User: What chemical problem does this site on a putative NAD(P)H nitroreductase from Acetobacteraceae pose for a minibinder?

Target: MMNTLDALLSRASASVLQDPAPEGEALRQILETGLRAPDHGHLRPWQFILIRGEARARWAEAVVAATLARDPETPPGLLQKRRTRINGVPLIVALGVRVKAGKIPEVEQLLSAGAAAMNMLNAAHALGFGGIWVTGANAYDPALVTALGLAPEDRLAGFLYLGTPAEPRPTPRRPALDEHLSEWTGVPAPA

Starting binder: MPVFNPALYYGDPELAHDTLLWRLEKARRRGDEEAVRELEELIREFEEQYGSEYRKQYERYFR

Modelled complex:
């Protein structure tokens, strides 16, 4: 196992994944790190929904149906690429958000789901797996929200694709920190 | 409203690129010049980041 800072600084998204998926103890650990996400109001809004094995074929057809409903002219070739992609993902985790009404804004509940996703990606990496967090039209489609057993007011923060990276992962290049950092001093700096 | 860039949110570069190219084709067919400009910009940004290899594959696959 690599230490925490090494894992956080070396993780890169891996979109080409093969078996094995995280399973058993490893999967449990990955999911449990998601539960450590900061959560304003202790709402526990996360709903991790596993899609794996033969269920991926049924999920692929739900995605194809939703894609056609949004865009009836979608070429059959693009639909087939989506089926092939979904069926090739070793483990899909839908990131459900059971939105709680009340004083805690919905955006903070979504941010908590994002923190959970980041924890799970780092844990997968630390355990020798890899993955990628995807969103897109499927994360915003009410038919897919309902298909996953979520309520109409609930949200998806997207999907984690997890598995064993098919290729070695190079050390990621990082943006320059000073381009994304400033210090507020209470007054505008002199020109 | 912030500009939504679906290529940045798909997480699958080939499928994201295919989607952008399909949307561009549809926008051109319907004469939607604003959509064409927006999609051409998104595709340019995508190809600056990921290269243009996916476009070649898309063009062969669909014509």
């Amino acid at each position: 196992m690599m230490n925490t800072l090494d894992a956080l600084l070396s993780r890169a998204s891996a979109s080409v994944l093969q078996d094995p998926a995280p399973e058993g103890e490893a999967l449990r650990q990955i999911l449990e790190t998601g539960l450590r996400a900061p959560d304003h109001g202790h709402l526990r809004p996360w709903q991790f929904i596993l899609i794996r094995g033969e269920a991926r074929a049924r999920w692929a057809e739900a995605v194809v149906a939703a894609t056609l409903a949004r865009d009836p002219e979608t070429p059959p070739g693009l639909l087939q690429k989506r089926r092939t992609r979904i069926n090739g993902v070793p483990l899909i985790v839908a990131l459900g958000v059971r939105v709680k009404a009340g004083k805690i804004p919905e955006v903070e509940q979504l941010l908590s789901a994002g923190a959970a996703a980041m924890n799970m990606l780092n844990a997968a990496h630390a355990l020798g797996f890899g993955g990628i967090w995807v969103t897109g039209a499927n994360a915003y489609d009410p038919a897919l929200v309902t298909a996953l057993g979520l309520a109409p007011e609930d949200r998806l923060a997207g999907f984690l694709y997890l598995g064993t990276p098919a290729e070695p992962r190079p050390t990621p290049r990082r943006p320059a920190l000073d381009e994304h950092l400033s210090e507020w001093t209470g007054v505008p700096a002199p020109a | 409203m912030p500009v939504f860039n679906p290529a940045l949110y798909y997480g699958d570069p080939e499928l994201a690129h295919d989607t952008l190219l399909w949307r561009l084709e549809k926008a051109r067919r319907r004469g939607d010049e604003e959509a064409v400009r927006e999609l051409e910009e998104l595709i340019r940004e995508f190809e600056e980041q990921y290269g243009s290899e996916y476009r070649k594959q898309y063009e062969r696959y669909f014509r």

Expert: The site mixes a helix rich in lysine and arginine with nonpolar patches and exposed backbone. A binder must repay the cost of stripping water from the polar groups while fitting the nonpolar ones. All structures and changes in binding discussed here are computed, not measured.

User: The first mutant has L to D at position 15 and Q to E at 57. Binder L15 rests against target R82, while Q57 has no lasting contact. What happens?

Expert: Predicted binding is improved, making this the running best. D15 forms a salt bridge and a backbone hydrogen bond with R82, and E57 grazes target K81. Charge pairing probably helps, though neither mutation is tested alone.

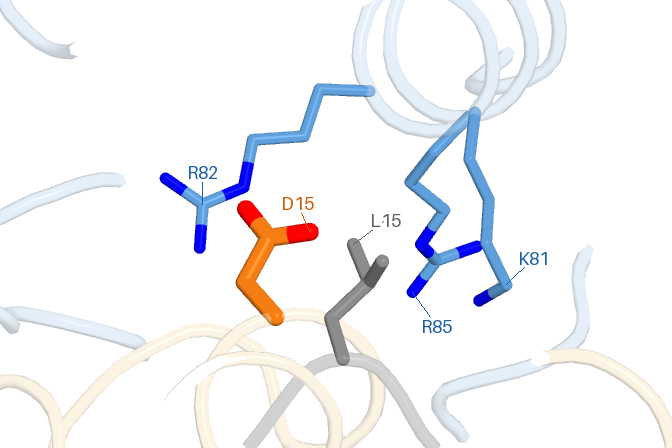
L to D at 15 near target K81, R82 and R85, with old side chains gray, new ones orange and target residues blue. In every panel, a dashed line is a polar contact in that particular model; the text counts only contacts that most of the models share.

User: What about E to R at 57, Y to Q at 61 and F to Y at 62? On the target, E57 grazes K81, Y61 lies against G77 and K81, and F62 covers P75 and L78.

Expert: Predicted binding is essentially unchanged, so the running best stays. The binder shifts, Q61 and Y62 lose steady contact, and R57 brushes target V16. Binder E14 trades K81 for target S15, which may partly compensate.

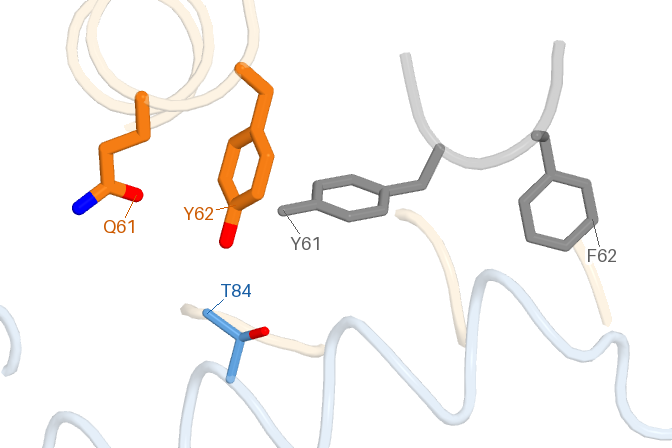
Y to Q at 61 and F to Y at 62 near target T84, with the old binder overlaid on the new pose.

User: Suppose Y to Q at 61 comes instead with D to W at 12 and Y to V at 58. D12 pairs with target R85 and touches Y161, and Y58 contacts target L78.

Expert: The set is predicted to be harmless, but is not kept. On the target, W12 meets V89 and Y161, V58 skims L78 and K81, and Q61 touches G77 and L78. Binder D15 and D18 take over pairing with R85, perhaps offsetting the lost charge.

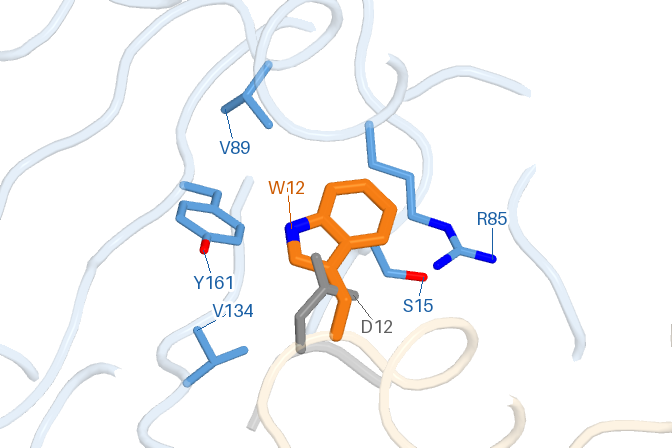
D to W at 12 among target S15, R85, V89, V134 and Y161.

User: And F to M at 62 alone, where the ring covers target P75 and L78?

Expert: This is predicted to strengthen binding and becomes the running best. M62 touches the same residues, so the contacts leave the gain unexplained. A flexible chain may fit this nonpolar patch more comfortably.

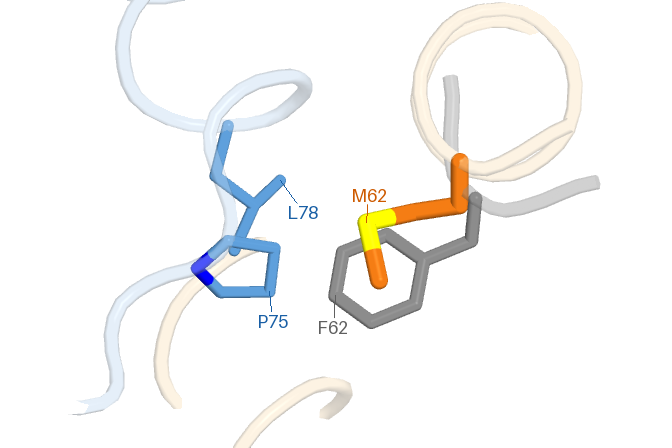
F to M at 62 beside target P75 and L78.

User: How does E to I at 57 fare, given that E57 only grazes target K81?

Expert: It makes little predicted difference and is set aside. I57 leans on K81, suggesting that nonpolar contact serves about as well as charge here.

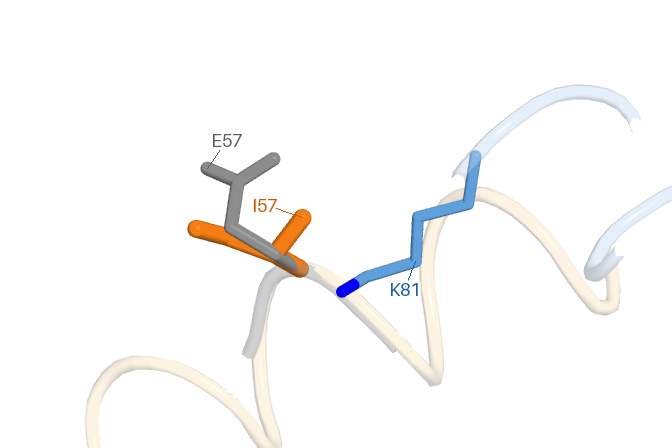
E to I at 57 beside target K81.

User: Consider D to N at 12, E to M at 14 and K to Y at 26. D12 pairs with target R85 and touches V134, E14 pairs with K81 and R85, and K26 with target D71 and E73.

Expert: Predicted binding is reduced. On the target, N12 retains V134, M14 contacts S15, R85 and Y161, and Y26 hydrogen-bonds to E73. All three lose their salt bridges, a likely cost despite new ones elsewhere.

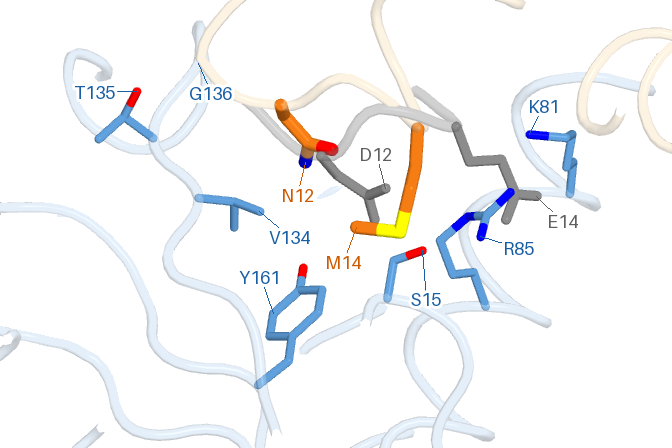
E to M at 14 and D to N at 12 near target S15, K81, R85, V134 and Y161.

User: What of K to H at 26, E to W at 57 and Y to Q at 61? K26 pairs with target D71 and E73, E57 grazes K81, and Y61 lies along Q80 and K81, hydrogen-bonding to T84.

Expert: The combination is predicted to be very harmful. No reliable binding arrangement emerges, so contacts cannot show which mutation is responsible.

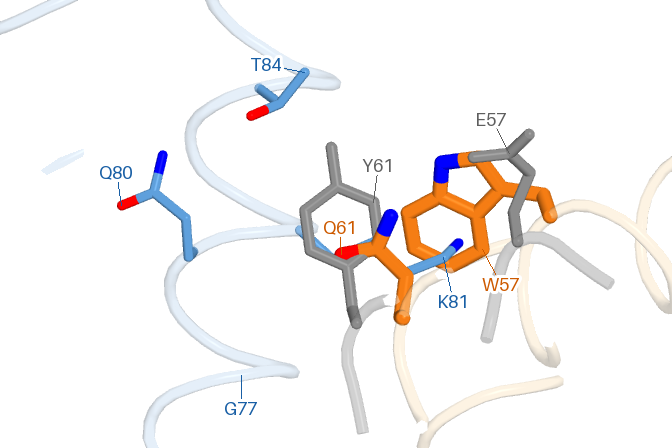
Y to Q at 61 and E to W at 57, overlaid on the earlier pose near target G77, Q80, K81 and T84.

User: What does D to N at 12 do by itself, at the contact with target R85 and V134?

Expert: It is predicted to weaken binding. N12 hydrogen-bonds to R85, and binder Y10 loses its backbone hydrogen bond to target T135. A small neutral amide seems a poor substitute for the charge.

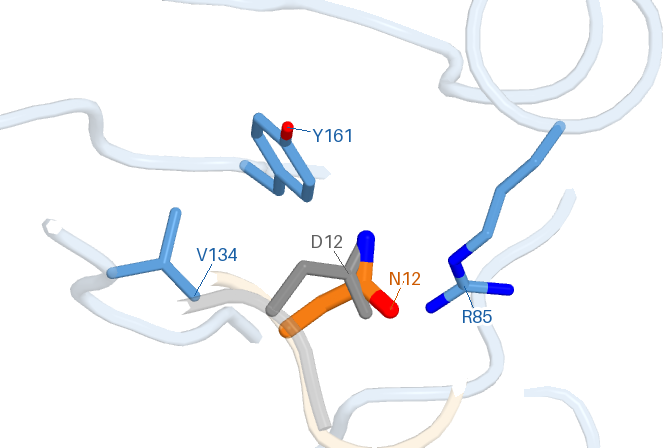
D to N at 12 near target R85, V134 and Y161.

User: Now take E to D at 14 with E to I at 57. E14 bridges target K81 and R85, and E57 skims K81.

Expert: The pair is predicted to be harmful. D14 pairs only with K81, which I57 also touches. Since I57 alone is neutral, aspartate is the likelier cause, apparently too short to reach R85 as well.

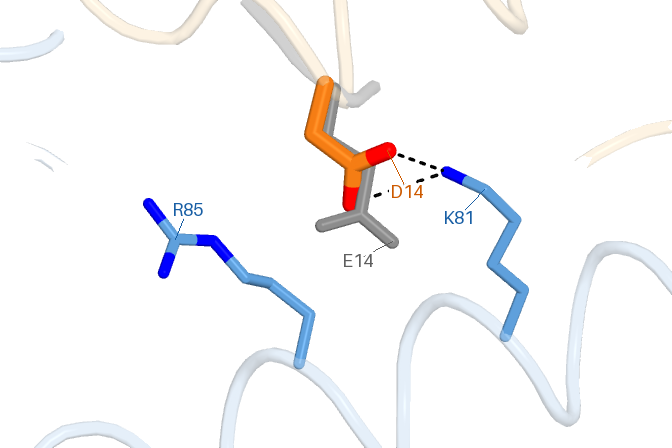
E to D at 14 near target K81 and R85.

User: And D to M at 12, E to Y at 14 and E to Y at 57? These acids pair with or approach target R85 and K81.

Expert: Predicted binding is sharply reduced, and the binder finds no dependable placement. Removing so much negative charge opposite a basic helix is a plausible cause.

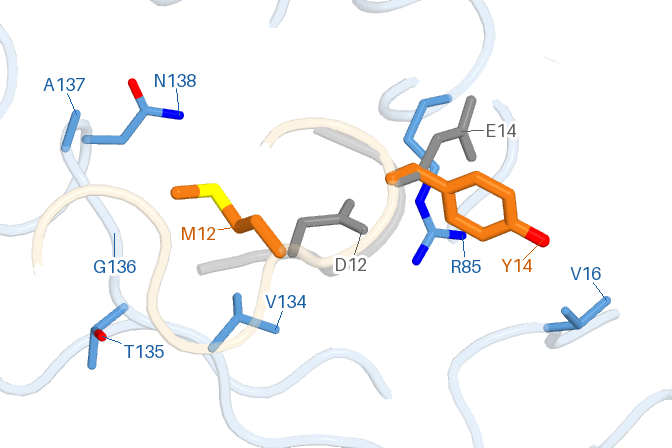
D to M at 12 and E to Y at 14, overlaid on the earlier pose near target V16, R85 and V134 through N138.

User: What follows from G to L at 11 and Y to E at 61? G11 skims target V134, T135 and G136, while Y61 contacts Q80, K81 and T84.

Expert: Together they are predicted to weaken binding. L11 skims the same stretch, and E61 keeps only K81. Either the lost ring or a loop deprived of glycine's flexibility could explain it.

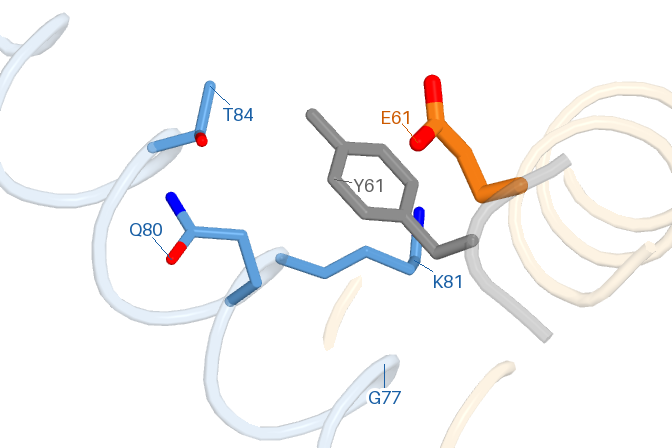
Y to E at 61 near target G77, Q80, K81 and T84.

User: How about D to Y at 12, again replacing the partner of target R85 and V134?

Expert: Predicted binding is about the same, and the running best stands. Y12 lies against target S15, R85 and Y161 and hydrogen-bonds to the S15 backbone. Unlike asparagine, a ring may cover enough surface to repay the lost salt bridge.

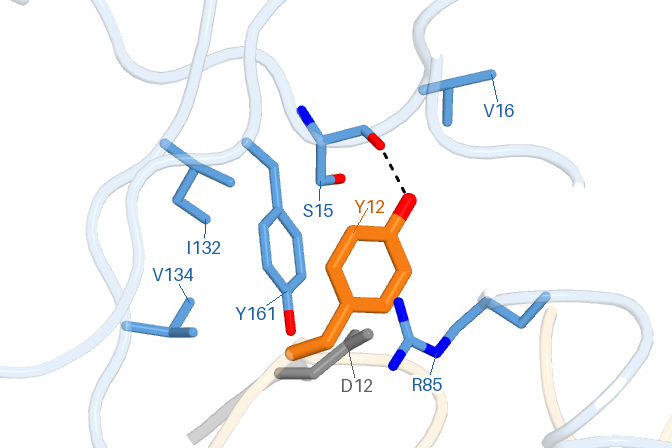
D to Y at 12 among target S15, V16, R85, I132, V134 and Y161.

User: Take D to E at 18, K to A at 26 and E to R at 57. D18 touches target L78 and pairs with K81, K26 pairs with D71 and E73, and E57 grazes K81.

Expert: These are predicted to weaken binding greatly, leaving no trustworthy model of the complex. Losing the lysine's salt bridges may contribute, but the effects cannot be separated.

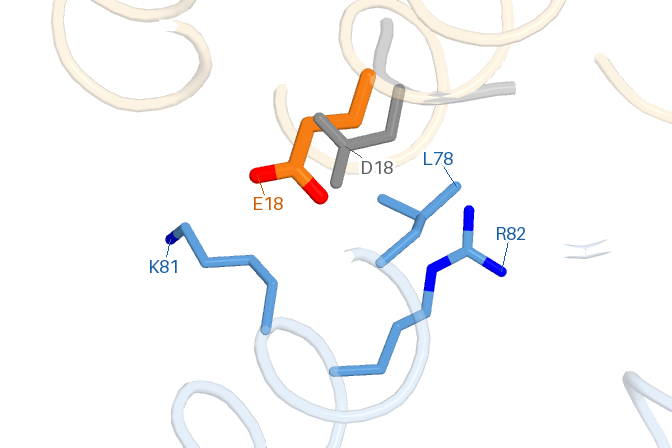
D to E at 18 near target L78, K81 and R82.

User: What about Y to L at 10, W to T at 22 and Y to T at 61? On the target, Y10 makes a backbone hydrogen bond to T135, W22 hydrogen-bonds to D71 and covers E73, T74, P75 and L78, and Y61 contacts Q80, K81 and T84.

Expert: A large loss of binding is predicted. L10 keeps the backbone bond and T61 touches G77 and K81, but T22 merely brushes L78. The tryptophan's broad footprint looks like the main loss, though this is an inference.

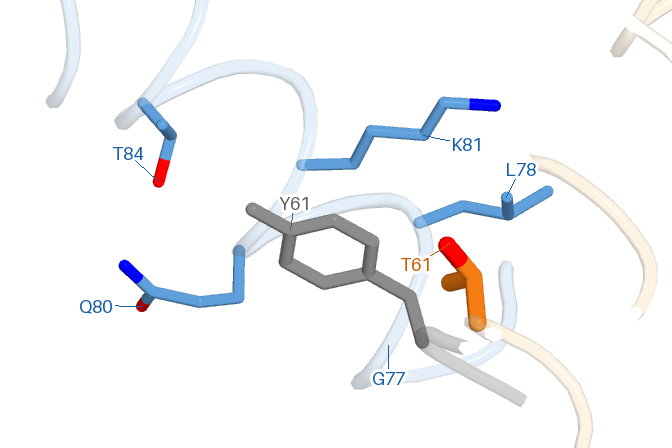
Y to T at 61 near target G77, L78, Q80, K81 and T84.

User: And A to P at 7, G to M at 11 and D to N at 18? A7 grazes target G136, G11 skims V134 through G136, and D18 sits against L78 and pairs with K81.

Expert: This mutant is predicted to be strongly harmful. The binder moves, P7 loses contact, M11 just reaches V134, and N18 touches L78 and K81 without a salt bridge. Binder E14 also loses its pairing with R85. Altered backbone geometry and lost charge could both matter.

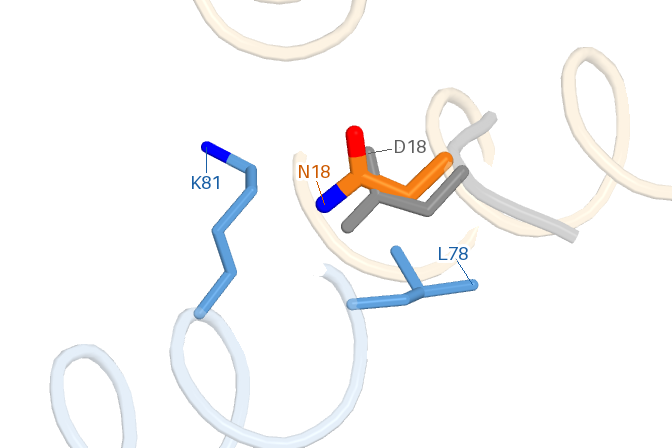
D to N at 18 beside target L78 and K81.

User: How do D to E at 15, A to Y at 16 and T to A at 19 fare? D15 pairs with target R82, T19 brushes it, and A16 has no steady partner.

Expert: They are predicted to be helpful and enter the running best. E15 keeps the R82 salt bridge, Y16 and A19 make no lasting contact, and binder L8 gains target A137. Glutamate and alanine suit helices better than aspartate and threonine, which may contribute.

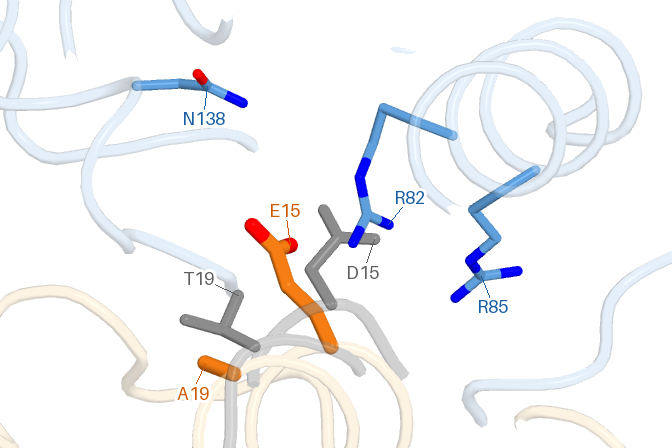
D to E at 15 and T to A at 19 near target R82, R85 and N138.

User: What happens with R to N at 23, Q to E at 49 and K to E at 56? Of these, only Q49 grazes the target, at P172.

Expert: Predicted binding is improved, so all are carried forward. None of the new residues contacts the target steadily, but binder Y9 now meets A137, and G11 replaces Y10 in backbone bonding to T135. A more negative binder may suit the basic site, though no direct contact explains the gain.

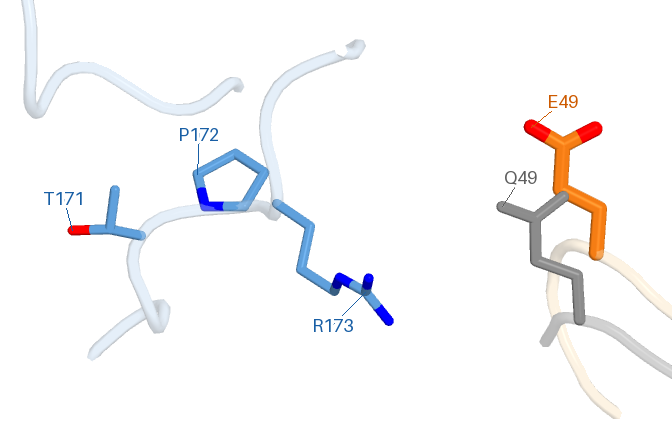
Q to E at 49 near target T171, P172 and R173.

User: And L to V at 8, Y to L at 9 and E to Q at 57? L8 bonds backbone to backbone with target A137 and touches Y140, Y9 rests on A137, and E57 on K81.

Expert: The predicted effect is harmful. Q57 stays on K81, but V8 and L9 disengage as the binder shifts, and binder D18 loses its pairing with R82. The smaller side chains may anchor this end less well.

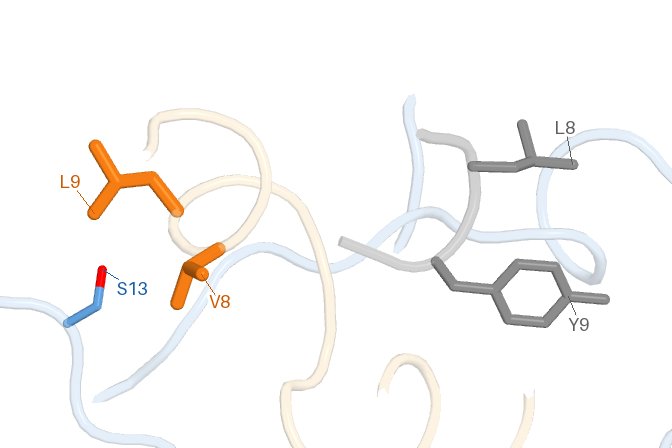
Y to L at 9 and L to V at 8 near target S13, with the old binder overlaid on the new pose.

User: Which design comes out best, and what does this target want?

Expert: The best carries E15, Y16, A19, N23, E49, E56, E57 and M62. It is predicted to bind far better than the start, with a confidently modelled interface.

Final binder: MPVFNPALYYGDPEEYHDALLWNLEKARRRGDEEAVRELEELIREFEEEYGSEYREEYERYMR

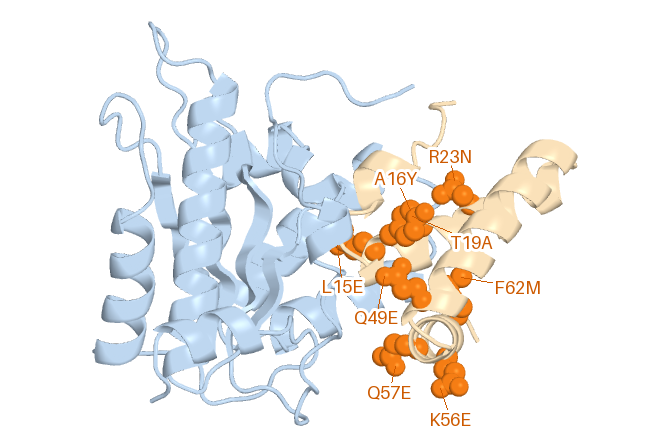
The final complex, with the target pale blue, the binder pale orange and side chains that differ from the start as orange spheres.

The predictions favor acids at binder positions 12, 14, 15 and 18, facing target K81, R82 and R85. Position 14 appears to need glutamate's reach, while 12 also accepts tyrosine. Around target P75 and L78, they favor W22 and methionine at 62, with Y58 and Y61 alongside and K26 pairing with target D71. Binder L8, Y9 and G11 hold the target's stretch from T135 to Y140, and position 57 takes glutamate or isoleucine about equally.

They disfavor asparagine at 12. On the less certain evidence of combined mutations, they also argue against stripping the acidic cluster, shrinking W22, L8 or Y9, replacing K26, or adding bulk at G11.